A tyrosine on a loop between two helices marked one end of the binding site on this target, a DUF86 domain-containing protein from Spirochaetota. From there the site ran across an acidic helical face to a tryptophan and a cluster of arginines.

Target sequence: MGDLALENLQRDLGNLNSSLTWLRRSFERCTVLTIKDEYTDDEYDQFENLTSRYARTTDLLISKLFRSLDTVELTDSGSIIDAANRAEKRGIIDSVSALRELKDLRNEITHEYEPNDLKDLFAAVLEATPRVFSIAERFLQYCERYTRTS

The starting design, a helical minibinder of 92 residues: SEIEELIKELEELIEELAEKTGQSWVYYMKALKEVRRKARRYKRLAKKAGEEEKERLEKIERLLKIALMLVKRGIEWAEEHDDGENLEALDQ

Structure prediction before any mutation:
């Protein structure tokens, strides 16, 4: 394994940690808000920041982090489904179908602009965000084998 | 009028999105916020509008769909090409 693969993983881990910091701030701001029929513009902004940061973190995990780890472990990632199967075997995700639910929610974020549909989106992202934290924490824990000197 | 002003704002946003390609992911997420804010204005105006405004309101709805399409395309591009991002900027 070359130093380039490890450097790429370390860079992607840094990006993941940064993304998680911002996602956590938005999550904490939004968990004190009540799910309701109508929000102020400030409340919309807070939820929209949450959904954006959720989307970026899930995309970073699925599209970059799983692949960077595969490269370090000398595996061709193949399709998204192949990468998800390996993440499941590593114990990083509970199941491919659970990951697909999170990815499907991420994909909805760019399609919703109607006020009623946004309310449902905000609630779904609030409920889903702890599962993203869990996956990210397990990914970081798995990768400690590559960021420590023994 | 408020309806004509919203039409003008949407046309300007669409022109900007069509001219500025390859922007950051944060740029497009901010644009999505603007589309959503304009959709909320549209809903309030439509609730108060009389039948004589129907064609203008239908134009706004079409413009909103065009703006969303351009934002979606930009997001898809940015997800493939944006190496870094400033998630802090979403608070601005």
């Amino acid at each position: 394994m070359g130093d380039l693969a490890l450097e790429n993983l370390q860079r992607d881990l840094g990006n993941l940690n940064s993304s998680l910091t911002w996602l956590r701030r938005s999550f904490e701001r939004c968990t004190v808000l009540t799910i309701k029929d109508e929000y102020t513009d400030d409340e919309y902004d807070q939820f929209e920041n949450l959904t954006s940061r959720y989307a970026r973190t899930t995309d970073l995990l699925i599209s970059k982090l799983f692949r960077s780890l595969d490269t370090v472990e000398l595996t061709d990632s193949g399709s998204i489904i192949d990468a998800a199967n390996r993440a499941e075997k590593r114990g990083i995700i509970d199941s491919v179908s659970a990951l697909r639910e999170l990815k499907d929610l991420r994909n909805e974020i760019t399609h919703e602009y109607e006020p009623n549909d946004l309310k449902d989106l905000f609630a779904a992202v609030l409920e889903a965000t702890p599962r993203v934290f869990s996956i990210a924490e397990r990914f970081l824990q798995y990768c400690e084998r590559y960021t420590r000197t023994s | 009028s408020e309806i004509e002003e919203l039409i003008k704002e949407l046309e300007e946003l669409i022109e900007e999105l069509a001219e500025k390609t390859g922007q950051s992911w944060v740029y497009y997420m901010k644009a999505l916020k603007e589309v959503r804010r304009k959709a909320r204005r549209y809903k309030r105006l439509a609730k108060k509008a009389g039948e004589e405004e129907k064609e203008r309101l239908e134009k706004i709805e079409r413009l909103l769909k065009i703006a969303l399409m351009l934002v979606k395309r930009g997001i898809e591009w940015a997800e493939e090409h944006d190496d870094g991002e400033n998630l802090e900027a979403l608070d601005q």

Every structure and every effect on binding described here was predicted computationally, and none was measured. Each step mutated the template, meaning the best binder so far.

## Step 1: Three charged positions

The Arg40→Ile + Glu88→Lys + Asp91→Tyr variant was predicted to engage the target far less strongly than the template. Arg40 had formed salt bridges with target Asp41 and Glu48, and Asp91 with target Arg29 and Arg53, while Glu88 had rested on target Trp22. The variant could not be placed reliably, perhaps because both sets of bridges went at once.

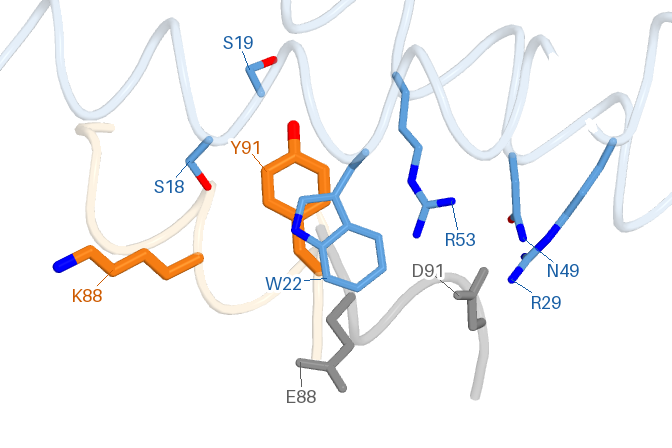
Asp91→Tyr and Glu88→Lys laid onto the template's pose near target Trp22, Arg29 and Arg53, with old side chains gray, new ones orange and target residues blue. In every panel, a dashed line is a polar contact in that particular model; the text goes by what most predictions agree on, which may be fewer bonds.

## Step 2: Exchanging tryptophan and glutamate

Trp25→Glu + Ala39→Leu + Glu85→Trp was expected to make the binder far less potent than the template. Trp25 and Glu85 had both contacted target Arg56, and Ala39 had sat against target Tyr113. No dependable pose emerged. Leucine may have crowded the tyrosine, or the arginine may have lost its support.

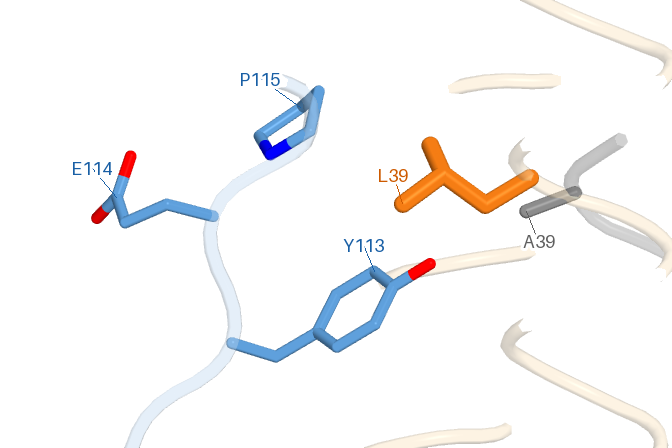
Ala39→Leu beside target Tyr113, Glu114 and Pro115.

## Step 3: Adjacent arginines

With Arg36→Ile + Arg37→Ala in place, the modelled binder fell far short of the template. On binder helix 2, Arg36 had hydrogen-bonded to the backbone of target Ile109 and Glu112, and Arg37 had paired with target Asp41 and Asp45. Neither new side chain could supply such polar contacts, which may explain why the pose became uncertain.

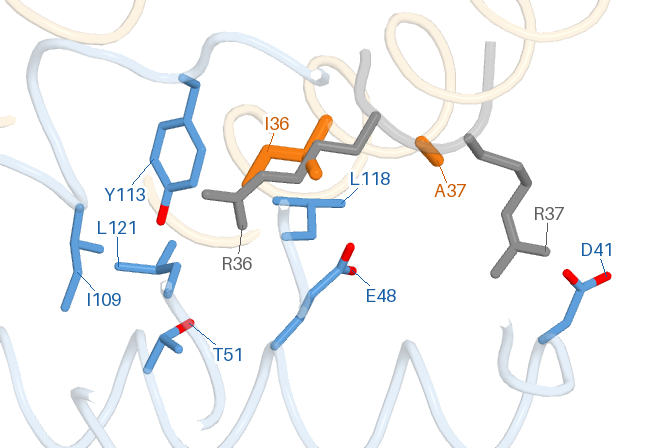
Arg36→Ile and Arg37→Ala near target Asp41, Glu48, Ile109 and Tyr113.

## Step 4: Two carboxylates

The Glu79→Tyr + Asp91→Asn variant was computed to bind less strongly than the template. Tyr79 lay against target Asp59 and Arg106, giving up a salt bridge to the latter. Asn91 kept the hydrogen bond to target Asn49 but lost both arginine bridges, suggesting that charge mattered there.

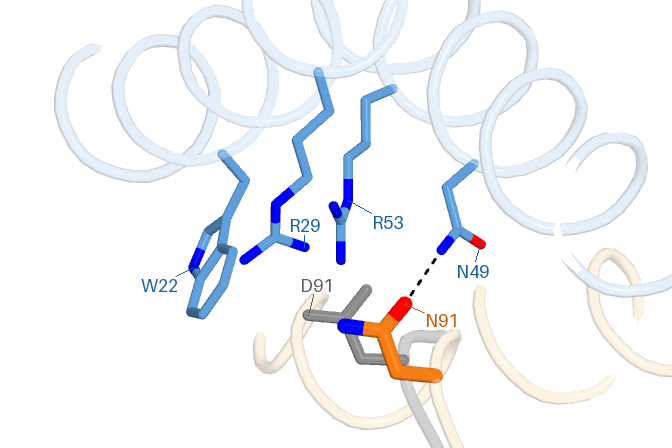
Asp91→Asn with target Arg29, Asn49 and Arg53.

## Step 5: Helix 2 and position 91

Leu32→Tyr + Lys33→Arg + Lys43→Arg + Asp91→Met lowered predicted potency relative to the template. Tyr32 gained hydrogen bonds to the backbone of target Ile109 and Glu112, although binder Arg36 lost its own bond to the latter. Arg33 behaved like the lysine, and Arg43 added target Glu114 and Asn116. Met91 merely leaned on target Arg53, and its lost salt bridges may have outweighed the gains.

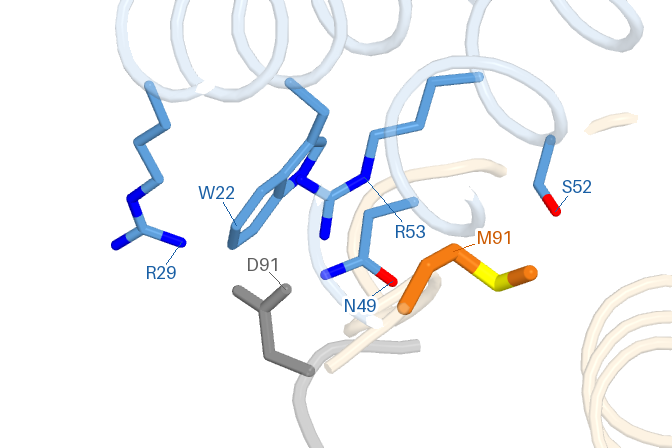
Asp91→Met near target Arg29, Asn49 and Arg53.

## Step 6: Positions 43 and 79

With Lys43→Trp + Glu79→Met in place, the binder was predicted to outbind the template. Trp43 covered target Glu114 as well as Pro115. On helix 3, Glu79 had bridged to target Arg106 while sitting near the like charge of target Asp59; methionine instead packed against target Asp59 and Leu60. Relief of that repulsion plausibly helped, though neither mutation was tested alone. Both were carried forward.

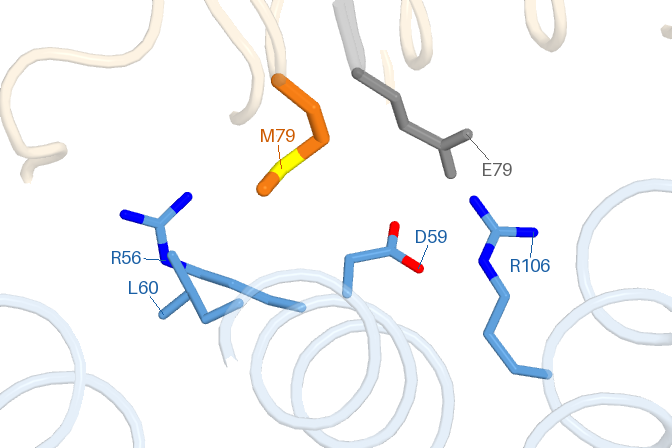
Glu79→Met among target Arg56, Asp59, Leu60 and Arg106.

## Step 7: Opposite ends of the interface

The Glu61→Gln + Leu90→Arg variant was predicted to engage far more weakly than the new template. Glu61 had hydrogen-bonded to target Tyr113, and Leu90 had lain against target Arg53. Neither replacement held a lasting contact, and the binder shifted, possibly because Arg90 brought positive charge to an already basic patch.

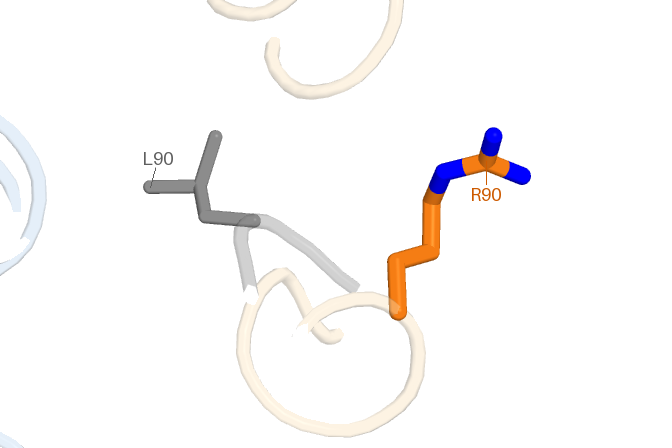
Leu90→Arg, with the old binder laid onto the new pose and no target residue close enough to draw.

## Step 8: Polar groups on helix 3

Leu68→His + Lys72→Asp was expected to leave the binder less potent than the template. Leu68 had contacted target Tyr113, and Lys72 target Thr110. Both replacements hydrogen-bonded to that threonine and reached target His111, but binder Arg36 lost its salt bridge to target Glu48. The new bonds may not have repaid the cost of stripping water from polar groups.

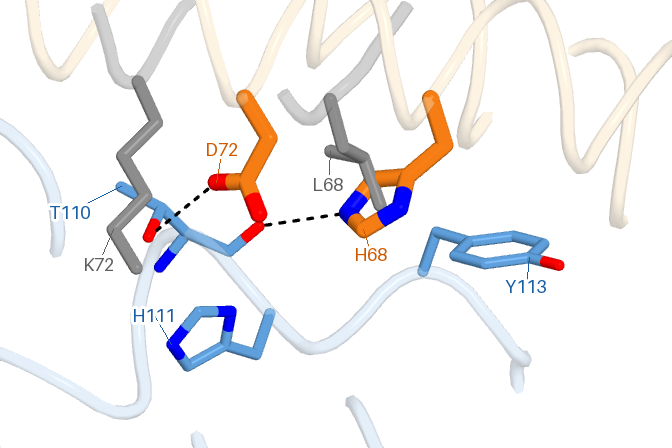
Leu68→His and Lys72→Asp facing target Thr110, His111 and Tyr113.

## Step 9: Three leucines and a glutamate

With Glu61→Asn + Leu68→Phe + Leu87→Met + Leu90→Val in place, the modelled binder greatly underperformed the template. Phe68 stayed on target Tyr113, but Met87 lost target Ser19, and the shorter Asn61 and Val90 only grazed their former partners. Several small losses of fit may have added up.

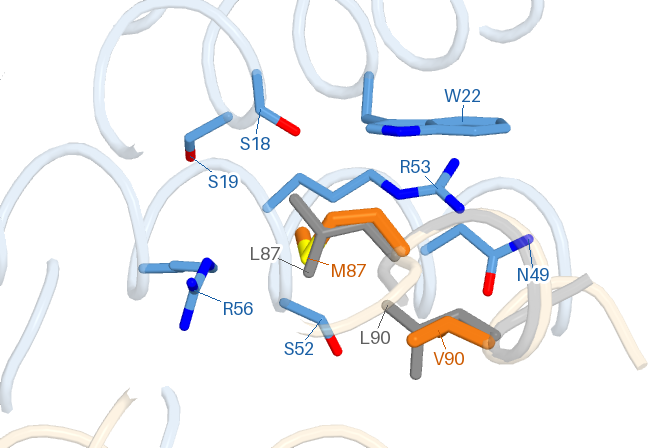
Leu87→Met and Leu90→Val near target Ser19, Trp22, Arg53 and Arg56.

## Step 10: Helix 4 and position 40

The Arg40→Lys + Leu87→Ile + Glu88→Met + Leu90→Ala variant was computed to bind far less strongly than the template. Arg40 had rested on target Tyr44, while the three helix 4 residues had together covered target Trp22 and Arg53. Disturbed packing there was a possible cause, but the pose was too uncertain to tell.

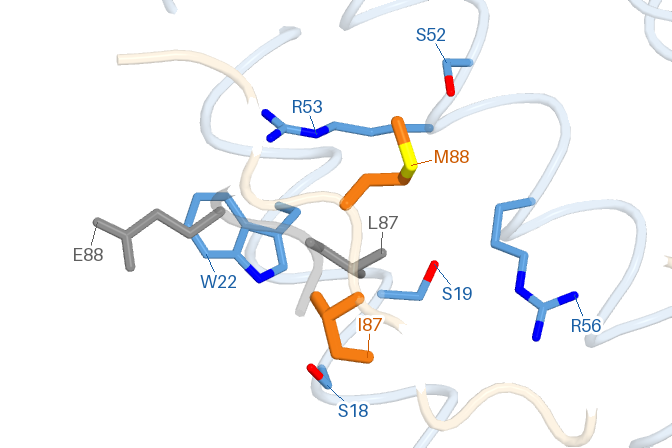
Leu87→Ile and Glu88→Met beside target Trp22, Arg53 and Arg56.

## Step 11: Helices 2 and 3

Met29→Phe + Leu68→Met + Glu76→Asp raised predicted potency above the template's. Phe29 kept target Ser52 and added Ala55, while Met68 kept target Tyr113 and added His111. Asp76 formed a salt bridge with target Arg106, where the glutamate had found no stable partner. Broader packing and the new charge pair could both have contributed, and all three mutations entered the template.

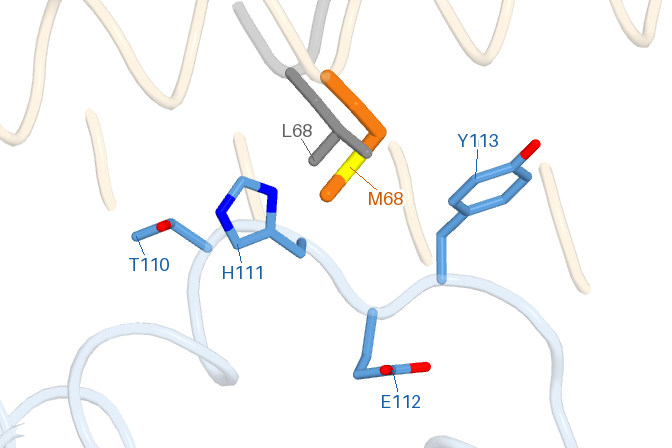
Leu68→Met against target His111 and Tyr113.

## Step 12: An arginine and two amides

With Lys33→Arg + Glu85→Asn + Glu88→Gln in place, the binder was predicted to roughly match the template, which was retained. Arg33 preserved the hydrogen bond to target Asn49, and Gln88 stayed on target Trp22. Asn85 gave up a salt bridge to target Arg56, suggesting that this contact from the binder's loop was dispensable.

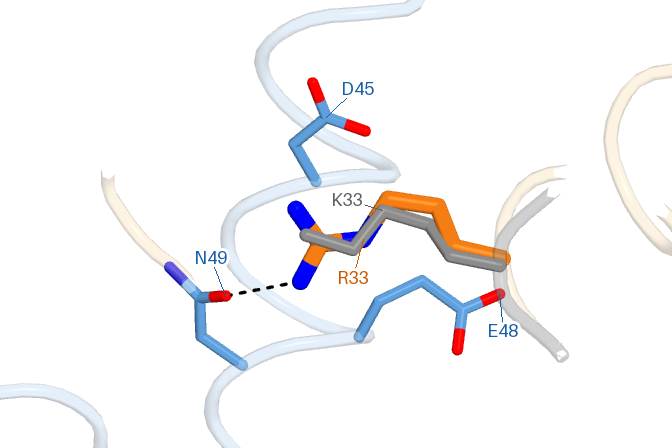
Lys33→Arg with target Asp45, Glu48 and Asn49.

## Step 13: Rearranging acidic residues

The Met68→Leu + Met79→Glu + Asp83→Gly + Asp91→Glu variant was predicted to engage the target far less strongly than the template. Leu68 let go of target His111, and Gly83 forfeited a salt bridge to target Lys64, though Glu91 still paired with the target's arginines. Glu79 regained target Arg106 but again faced target Asp59, probably restoring the repulsion.

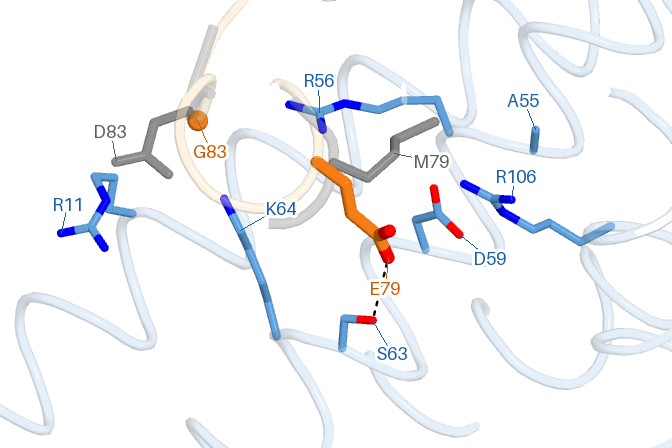
Met79→Glu and Asp83→Gly near target Asp59, Ser63, Lys64 and Arg106.

## Step 14: Four positions along the chain

Ala18→Gly + Arg36→His + Asn86→Asp + Leu87→Glu was expected to render the binder more potent than the template. His36 replaced the salt bridge to target Glu48 with a hydrogen bond and lost the bond to target Ile109, but kept target Glu112, Tyr113 and Leu118. Glu87 retained leucine's contacts with target Trp22 and Arg53 and added a bridge to target Arg56, apparently suiting this basic patch. Positions 18 and 86 made no lasting target contact before or after. All four mutations were carried forward, with their individual shares unresolved.

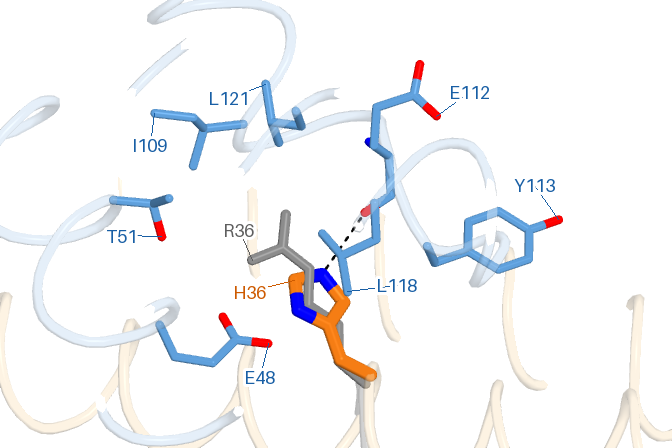
Arg36→His among target Glu48, Glu112, Tyr113 and Leu118.

## Step 15: Across the middle of the interface

With Phe29→Arg + Met68→Ile + Met79→Glu + Asp82→Ser in place, the modelled binder fell far below the template. Arg29 lost target Ala55, Ile68 lost target Thr110 and His111, and Ser82 reduced a salt bridge with target Arg56 to a hydrogen bond. Glu79, again near target Asp59, paired with target Arg106 while binder Asp76 lost that bridge, so the two acids may have competed.

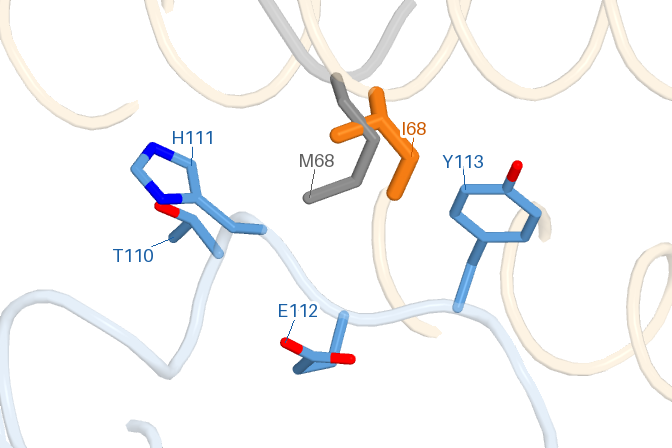
Met68→Ile beside target Thr110, His111 and Tyr113.

## Step 16: A lysine and three glutamates

The Lys33→Tyr + Glu61→Ile + Glu80→His + Glu88→Met variant was computed to bind far more weakly than the template. Lys33 had lain against target Asp45 and Glu48; tyrosine hydrogen-bonded to target Glu48, Asn49 and Ser52. Positions 61 and 80 remained marginal, and Met88 stayed on target Trp22. Removing a positive charge from the acidic face may have hurt, as may packing lost elsewhere on target His111, Tyr113 and Pro115.

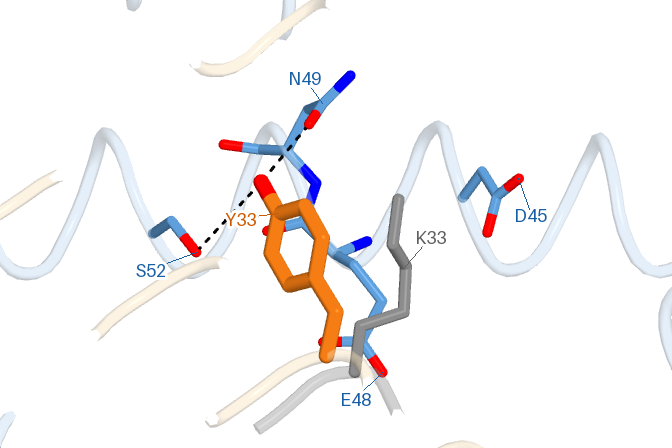
Lys33→Tyr with target Asp45, Glu48, Asn49 and Ser52.

## Step 17: Changes in side-chain size

Phe29→Leu + Met68→Ser + Asp76→Trp + Glu88→Asp sharply lowered predicted potency relative to the template. Leu29 no longer reached target Ala55, Trp76 traded the bridge to target Arg106 for packing, and Asp88 left target Trp22 for target Arg25. Ser68 touched only target Glu112 and was probably too small to cover the surface that methionine had spanned.

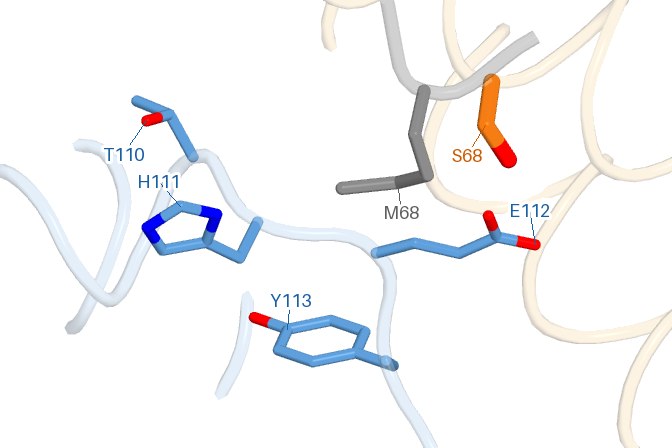
Met68→Ser near target Thr110, His111, Glu112 and Tyr113.

## Step 18: Two methionines

With Trp43→Met + Glu88→Met in place, the binder was predicted to perform about as well as the template, which stayed unchanged. Met43 kept target Pro115 but lost Tyr113 and Glu114, while Met88 remained on target Trp22. The wider reach of binder Trp43 therefore seemed inessential.

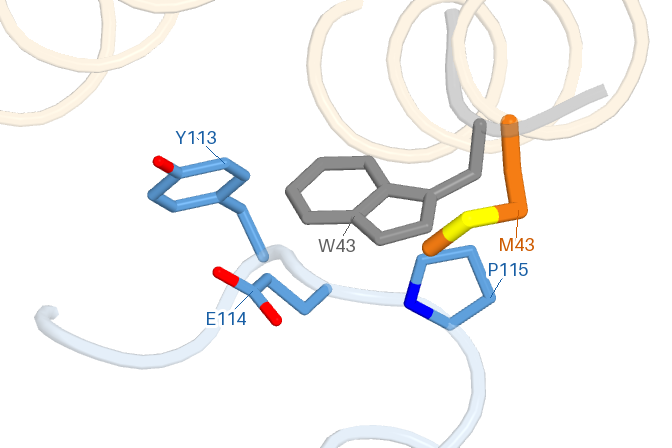
Trp43→Met beside target Tyr113, Glu114 and Pro115.

## The resulting design

The best design came from step 14 and was predicted to bind far better than the start, with a confidently modelled interface. It carried Ala18→Gly + Met29→Phe + Arg36→His + Lys43→Trp + Leu68→Met + Glu76→Asp + Glu79→Met + Asn86→Asp + Leu87→Glu.

Final sequence: SEIEELIKELEELIEELGEKTGQSWVYYFKALKEVHRKARRYWRLAKKAGEEEKERLEKIERLLKIAMMLVKRGIDWAMEHDDGEDEEALDQ

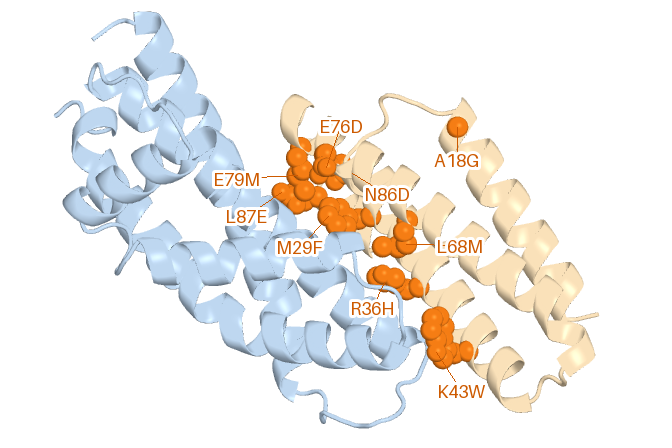
The whole final complex, with the target pale blue, the binder pale orange and side chains that differ from the start as orange spheres.

## What this target wanted

Because mutations always came in groups, preferences at single positions remained inferences. Around the target's Tyr113 loop, the predictions favored close packing from the binder: a small alanine at 39, methionine at 68, and a histidine at 36 that both packed and hydrogen-bonded. Binder position 43 accepted tryptophan or methionine. Across the middle, they favored binder Trp25, Phe29 and Met79 against the target helix running from Ser52 to Asp59.

Elsewhere they favored complementary charge. Binder Lys33, Arg37 and Arg40 faced the acidic stretch around target Asp41, Asp45 and Glu48. Binder Asp76 met target Arg106, binder Asp82 and Glu87 met target Arg56, and binder Asp91, with Leu90 packed alongside, met target Arg29 and Arg53.

The changes to avoid in the binder, judging by the predictions, were an acid at 79 beside target Asp59, a positive charge at 90, removal of the basic residues facing the acidic stretch, and replacement of Met68 or Asp91. Extra hydrogen bonds alone were no assurance of stronger predicted binding.